The target is a RelE/ParE family toxin from a type II toxin-antitoxin system of Burkholderiales. The site is a largely helical surface bordered by strand residues, and the binder is a 122-residue nanobody.

Target sequence: MHTSGPHITTLKRLPRFERDYKSLSSKLQQAVAAAVADLMKHPIPNSRRLHSLRGHRNPKIFTIDVMSNHAYKISFEIDGETAILRRVATHKHIDDAP

Starting nanobody: EVQLQASGGGFVQPGGSLRLSCAASGATFSSFAMGWFRQAPGKEREFVSAIGPGDGGNHYYADSVKGRFTISRDNSKNTVYLQMNSLRAEDTATYYCAWGFLVFSPDNVDYWGQGTQVTVSS

The two are predicted to dock like this:
Amino acid sequence: MHTSGPHITTLKRLPRFERDYKSLSSKLQQAVAAAVADLMKHPIPNSRRLHSLRGHRNPKIFTIDVMSNHAYKISFEIDGETAILRRVATHKHIDDAP
Amino acid sequence: EVQLQASGGGFVQPGGSLRLSCAASGATFSSFAMGWFRQAPGKEREFVSAIGPGDGGNHYYADSVKGRFTISRDNSKNTVYLQMNSLRAEDTATYYCAWGFLVFSPDNVDYWGQGTQVTVSS
């Protein structure tokens, strides 16, 4: 039996993520908090659709879904057991500028 | 700068109840999570409970307190509450209010309140 995916025990946040978060509606802020709580589980729930973005290897950039409709994503880097939260934005914005 | 004032601790017998309060000032209260941690002598500070931003934010509990503790927030008063029922001796600790984007581990907490002592003994 293997446990796939990262084991995140610590979070850090870039200033861009903090600004993004503050601009969200209360409902979206609640959804982001739930997604981040799931990010700290091992394994991360499949519903969050964890994956790495193409073309981003130094560093690798990962995303998870914020909501079940897949409209918003959180982008982050992983350093050991630390996730460094980069942005929270619409799917398109994350694809364009993670 | 956020300032947090915790209150409501005290002495109680096993099986009893207490309600902790933590009032916040100096920042937008409803946009962030709040929570409670506790630290018994000789132990590391551990997560107890958290509530997400906004009215009706998600509630989170450590396994050891699920079903006994209830967290709530009143954004009009910038206050988070922890109703502690069916208290046990092992709940004895200093309880700390926490504020920030994420309050699930001590490293993620942005601001701490001063502790309030809860002592459960027969």

All structures, and all effects judged from their interfaces, are computed rather than measured. Numbering is sequential along each chain and follows no antibody scheme. Each design is made from and compared with the baseline, the best design so far.

## Design 1: F101L

F101L in CDR3 is predicted to be harmless but brings no gain, so the baseline stands. Phe101 packs against target Arg13, Phe17, Tyr21, Val32 and Val36. The smaller leucine keeps Arg13 and Tyr21 and adds Glu18, while binder Phe104 reaches target Leu11, perhaps offsetting the lost packing.

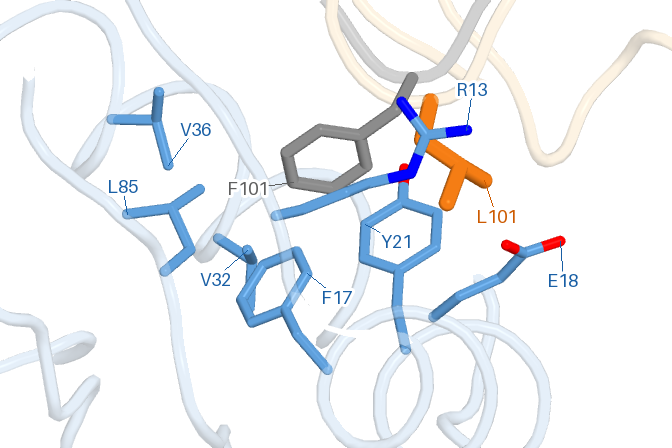
F101L near target Arg13, Phe17, Tyr21 and Val36, with the old side chain gray, the new one orange and target residues blue. The close-ups each come from a single predicted structure, whose polar contacts are dashed; the discussion ignores those that don't recur across predictions.

## Design 2: G54L

G54L in CDR2 is predicted to weaken binding and is dropped. Gly54 only grazes target Ser26 and Gln30, and the variant cannot be placed reliably. A bulky, nonpolar side chain may suit this polar edge poorly.

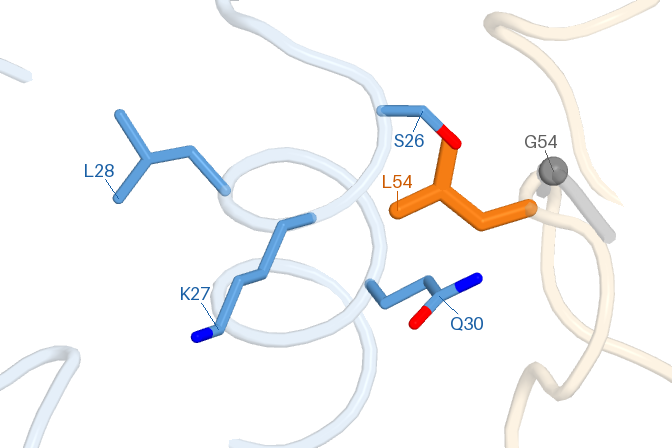
G54L laid onto the baseline pose, beside target Ser26 and Gln30.

## Design 3: P53L

The CDR2 substitution P53L ranks lower, and proline stays. Pro53 rests against target Gln29 and Gln30, and its backbone hydrogen-bonds to Gln30. The leucine complex is uncertain, but the rigid proline ring may hold the loop in shape for these contacts.

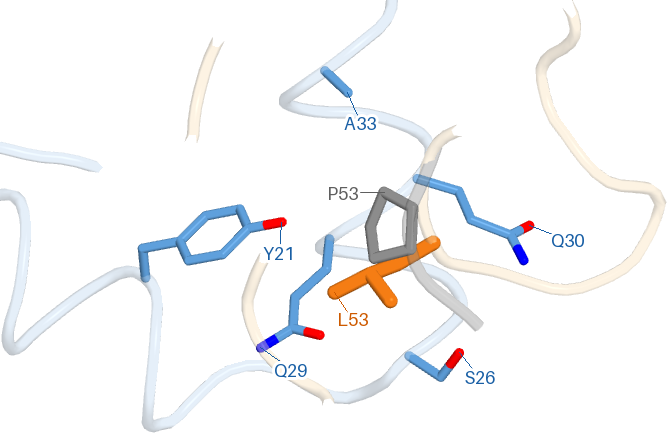
P53L laid onto the baseline pose, beside target Gln29, Gln30 and Ala33.

## Design 4: S105I

S105I in CDR3 leaves predicted binding about the same and is not kept. Ser105 only brushes target Thr9, whereas isoleucine packs against Thr9 and Met40. Binder Phe32 also gains target Lys22, but framework Tyr60 loses target Ala37, so the changes may cancel.

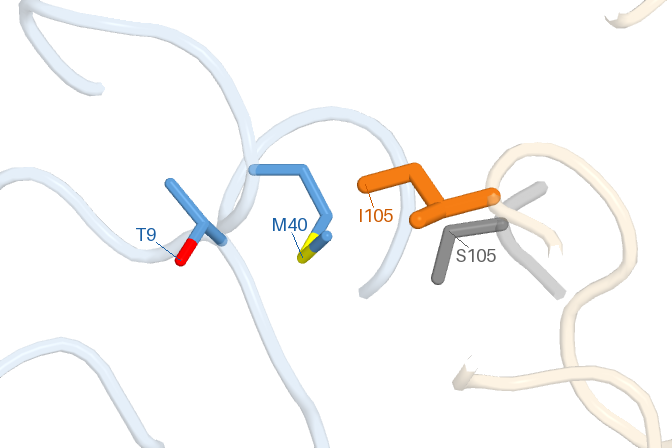
S105I with target Thr9 and Met40.

## Design 5: P53H and G56K

Together, P53H and G56K in CDR2 are expected to hurt, and neither is retained. They replace the proline lying against target Gln29 and Gln30 and a glycine that scarcely reaches Gln30. No dependable complex emerges, and the two effects cannot be separated.

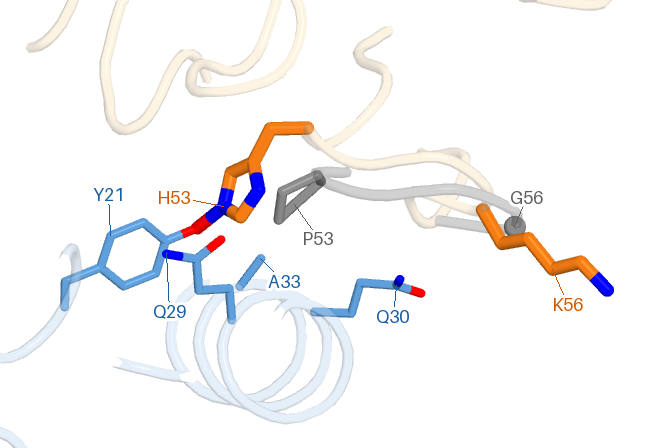
P53H and G56K near target Gln29, Gln30 and Ala33.

## Design 6: F101N

F101N is predicted to be harmful and is discarded. The variant's contacts are unresolved, but the phenylalanine it replaces lies among target Phe17, Tyr21, Val32 and Val36. Since leucine is tolerated, the likely problem is a polar amide in a largely hydrophobic patch.

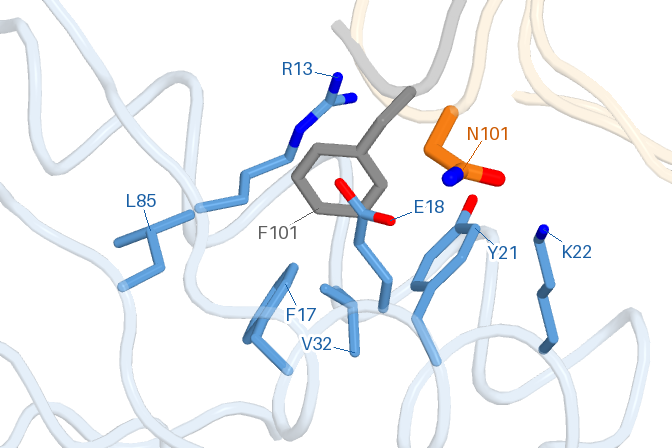
F101N among target Arg13, Phe17, Tyr21 and Val32.

## Design 7: P53A and D55G

Combining P53A with D55G is predicted to diminish binding, so the baseline is unchanged. Both original CDR2 residues make backbone hydrogen bonds with target Gln30. Alanine and glycine could loosen the loop that presents these bonds, although the variant's placement is too uncertain to show this.

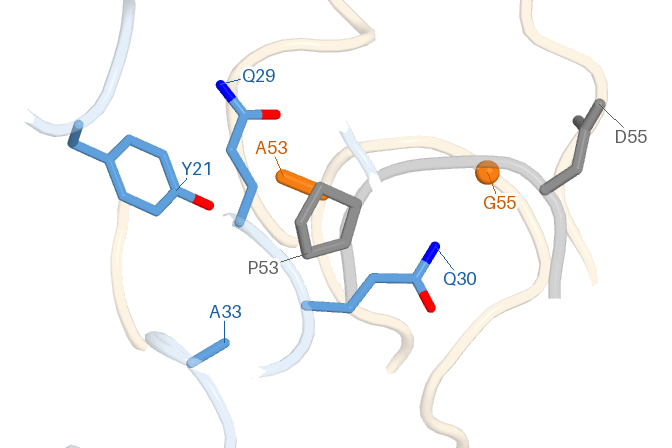
P53A and D55G near target Gln29, Gln30 and Ala33.

## Design 8: P53Y

With P53Y, the design ranks lower and is set aside. No reliable arrangement replaces the proline's fit against target Gln29 and Gln30. As with leucine, the lost backbone constraint may matter more than any surface the larger side chain offers.

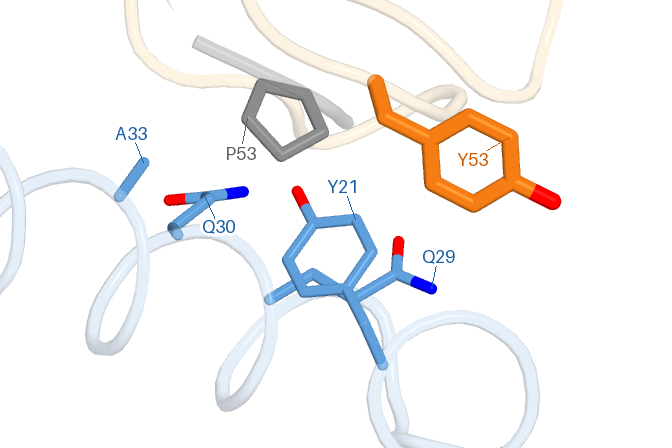
P53Y with target Tyr21, Gln29, Gln30 and Ala33.

## Design 9: L102V and D107R

L102V and D107R, both in CDR3, are predicted to strengthen binding greatly, and this design becomes the baseline. The shorter Val102 keeps target Leu11 and exchanges Val36 for Met40. Arg107 reverses a charge but only skims target Thr9 and Thr10, much as aspartate skims Thr10.

Elsewhere, binder Ser31 gains a hydrogen bond to target Gln29, and binder Asn108 gains one to the target Thr9 backbone. Packing is lost between Pro53 and target Gln30 and between Asn108 and target Leu11. The new hydrogen bonds may contribute to the gain, but neither substitution can be credited alone.

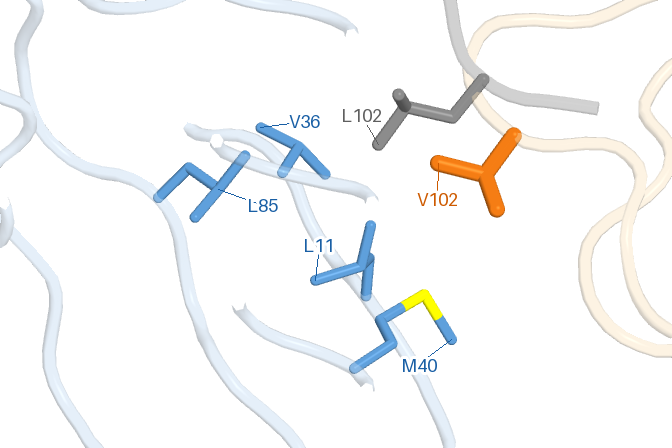
L102V among target Leu11, Val36, Met40 and Leu85.

## Design 10: P53T

P53T is expected to hurt severely and is dropped. In this baseline, Pro53 packs against target Ala33 and retains its backbone bond to Gln30. The threonine variant has no trustworthy placement, and its modest size suggests that bulk alone does not explain the losses at this position.

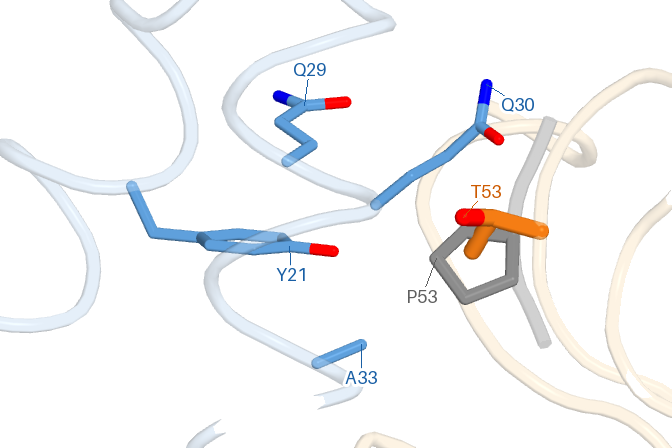
P53T beside target Gln29, Gln30 and Ala33.

## Design 11: S31E and N108I

S31E in CDR1 with N108I in CDR3 ranks far lower, and neither is kept. Glu31 preserves the backbone hydrogen bond to target Tyr21 but loses the bond to Gln29. Ile108 packs against target Thr10, Leu11 and Met40, yet lacks the amide suited to bonding with the Thr9 and Leu11 backbone. Binder Val102 also shifts from target Met40 to Val36. Added packing apparently fails to replace the polar contacts, though either substitution could dominate.

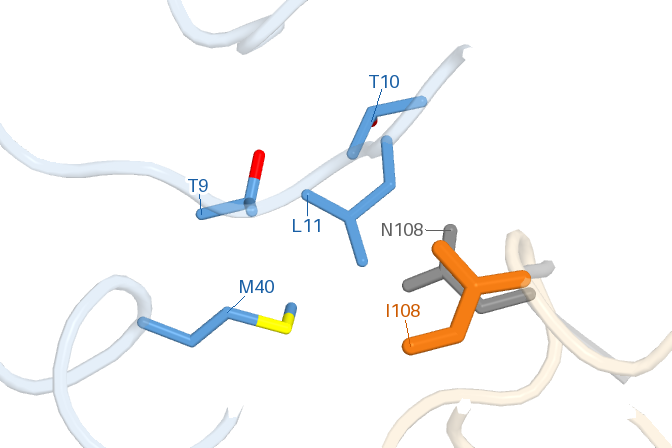
N108I with target Thr9, Thr10, Leu11 and Met40.

## Design 12: F32Y

F32Y in CDR1 is predicted to boost binding and is carried forward. Phe32 has no consistent target contact, whereas tyrosine packs against target Tyr21 and hydrogen-bonds to Glu18, presumably through its added hydroxyl. Binder Phe101 also gains target Leu11 and Leu85, so some benefit may be indirect.

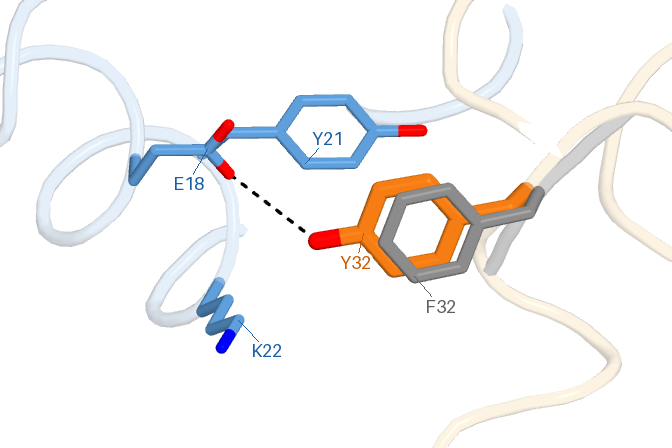
F32Y beside target Glu18, Tyr21 and Lys22.

## Design 13: F101L

On the current baseline, F101L is expected to help and is adopted. Leucine keeps target Arg13, Phe17, Tyr21 and Val36, gives up Leu11 and Leu85, and adds Ala33. Its neighbour Val102 gains target Val36 and Ala37. The same substitution is neutral in design 1, which suggests that the intervening changes let a smaller hydrophobic residue fit better.

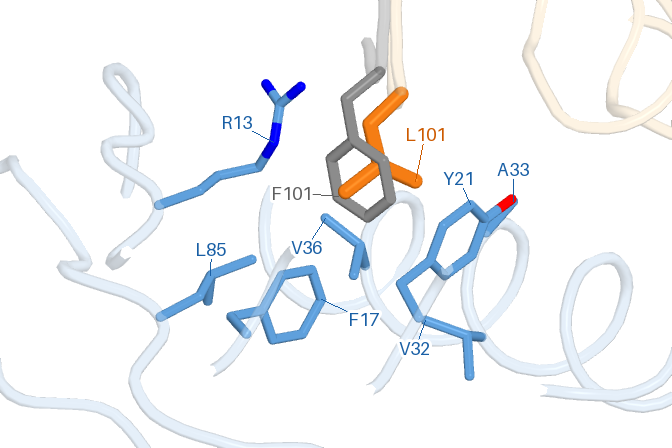
F101L among target Arg13, Phe17, Tyr21, Ala33 and Val36.

## Design 14: G54N

G54N ranks about level with the baseline, so glycine remains. Where glycine makes little contact, asparagine packs against target Ser26 and Gln30 and hydrogen-bonds to Gln29 and the Ser26 backbone. Binder Pro53 also regains packing with target Gln30. These contacts do not explain the lack of improvement.

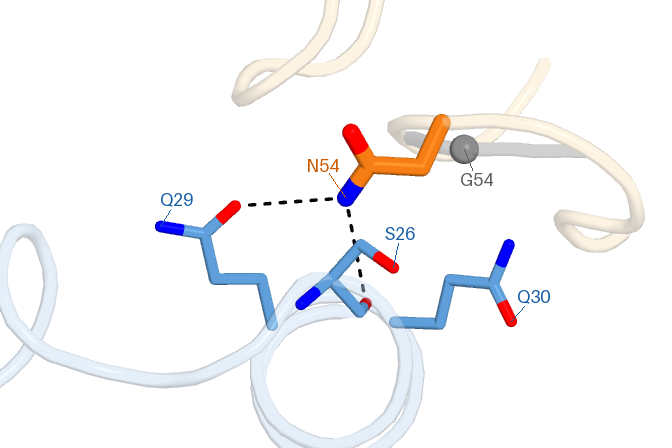
G54N with target Ser26, Gln29 and Gln30.

## Design 15: Y32D and P53S

The pair Y32D and P53S is predicted to weaken binding sharply and is discarded. It removes the rings that lie against target Tyr21 and Ala33, and the resulting complex is uncertain. Asp32 might be repelled by target Glu18, and serine might relax CDR2, but neither effect is isolated.

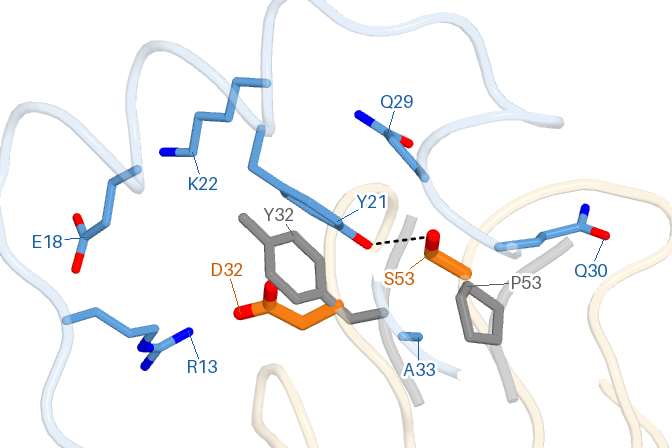
Y32D and P53S near target Glu18, Tyr21, Gln30 and Ala33.

## Design 16: V102M

V102M is predicted to be harmful, and valine stays. The longer methionine keeps target Val36 and reaches Met40 but loses Leu11 and Ala37, while binder Pro53 gains packing with target Gln30. Both leucine and valine at this position contact target Leu11, so losing it may be the cost.

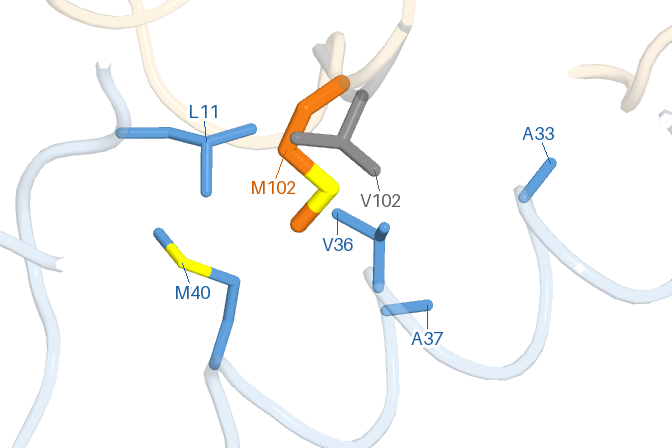
V102M among target Leu11, Val36, Ala37 and Met40.

## Final design and interface preferences

Design 13 is the best overall and ranks far higher than the start. It carries F32Y, F101L, L102V and D107R.

Final nanobody: EVQLQASGGGFVQPGGSLRLSCAASGATFSSYAMGWFRQAPGKEREFVSAIGPGDGGNHYYADSVKGRFTISRDNSKNTVYLQMNSLRAEDTATYYCAWGLVVFSPRNVDYWGQGTQVTVSS

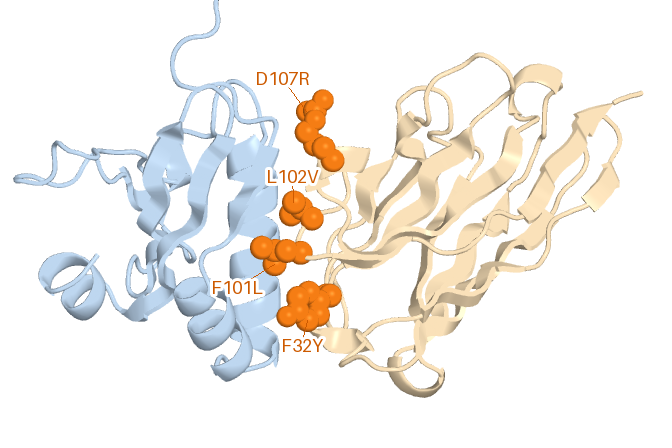
The final complex, with the target pale blue, the binder pale orange and side chains that differ from the start as orange spheres.

The predictions favor a hydrophobic CDR3 centre of moderate size: leucine at 101 against target Phe17, Tyr21, Ala33 and Val36, and valine at 102 against Leu11, Val36 and Ala37. Polar residues surround it, with binder Asn108 bonding to the target Thr9 and Leu11 backbone and binder Ser31 to target Tyr21 and Gln29. In the final model, binder Arg107 also bonds to the target Thr9 backbone, Phe104 covers target Ala37, and Asp110 forms a salt bridge with target Arg13, although none of these is tested alone.

Tyrosine is favored at binder position 32, where packing against target Tyr21 persists in the final model but the Glu18 bond does not. Proline is favored at 53, since every design replacing it ranks lower. The predictions argue against a polar residue at 101, a long one at 102, a bulky nonpolar one at 54, and giving up the side-chain hydrogen bonds at 31 and 108 together. Extra contacts at the rim, as at 54 or 105, bring no predicted gain by themselves.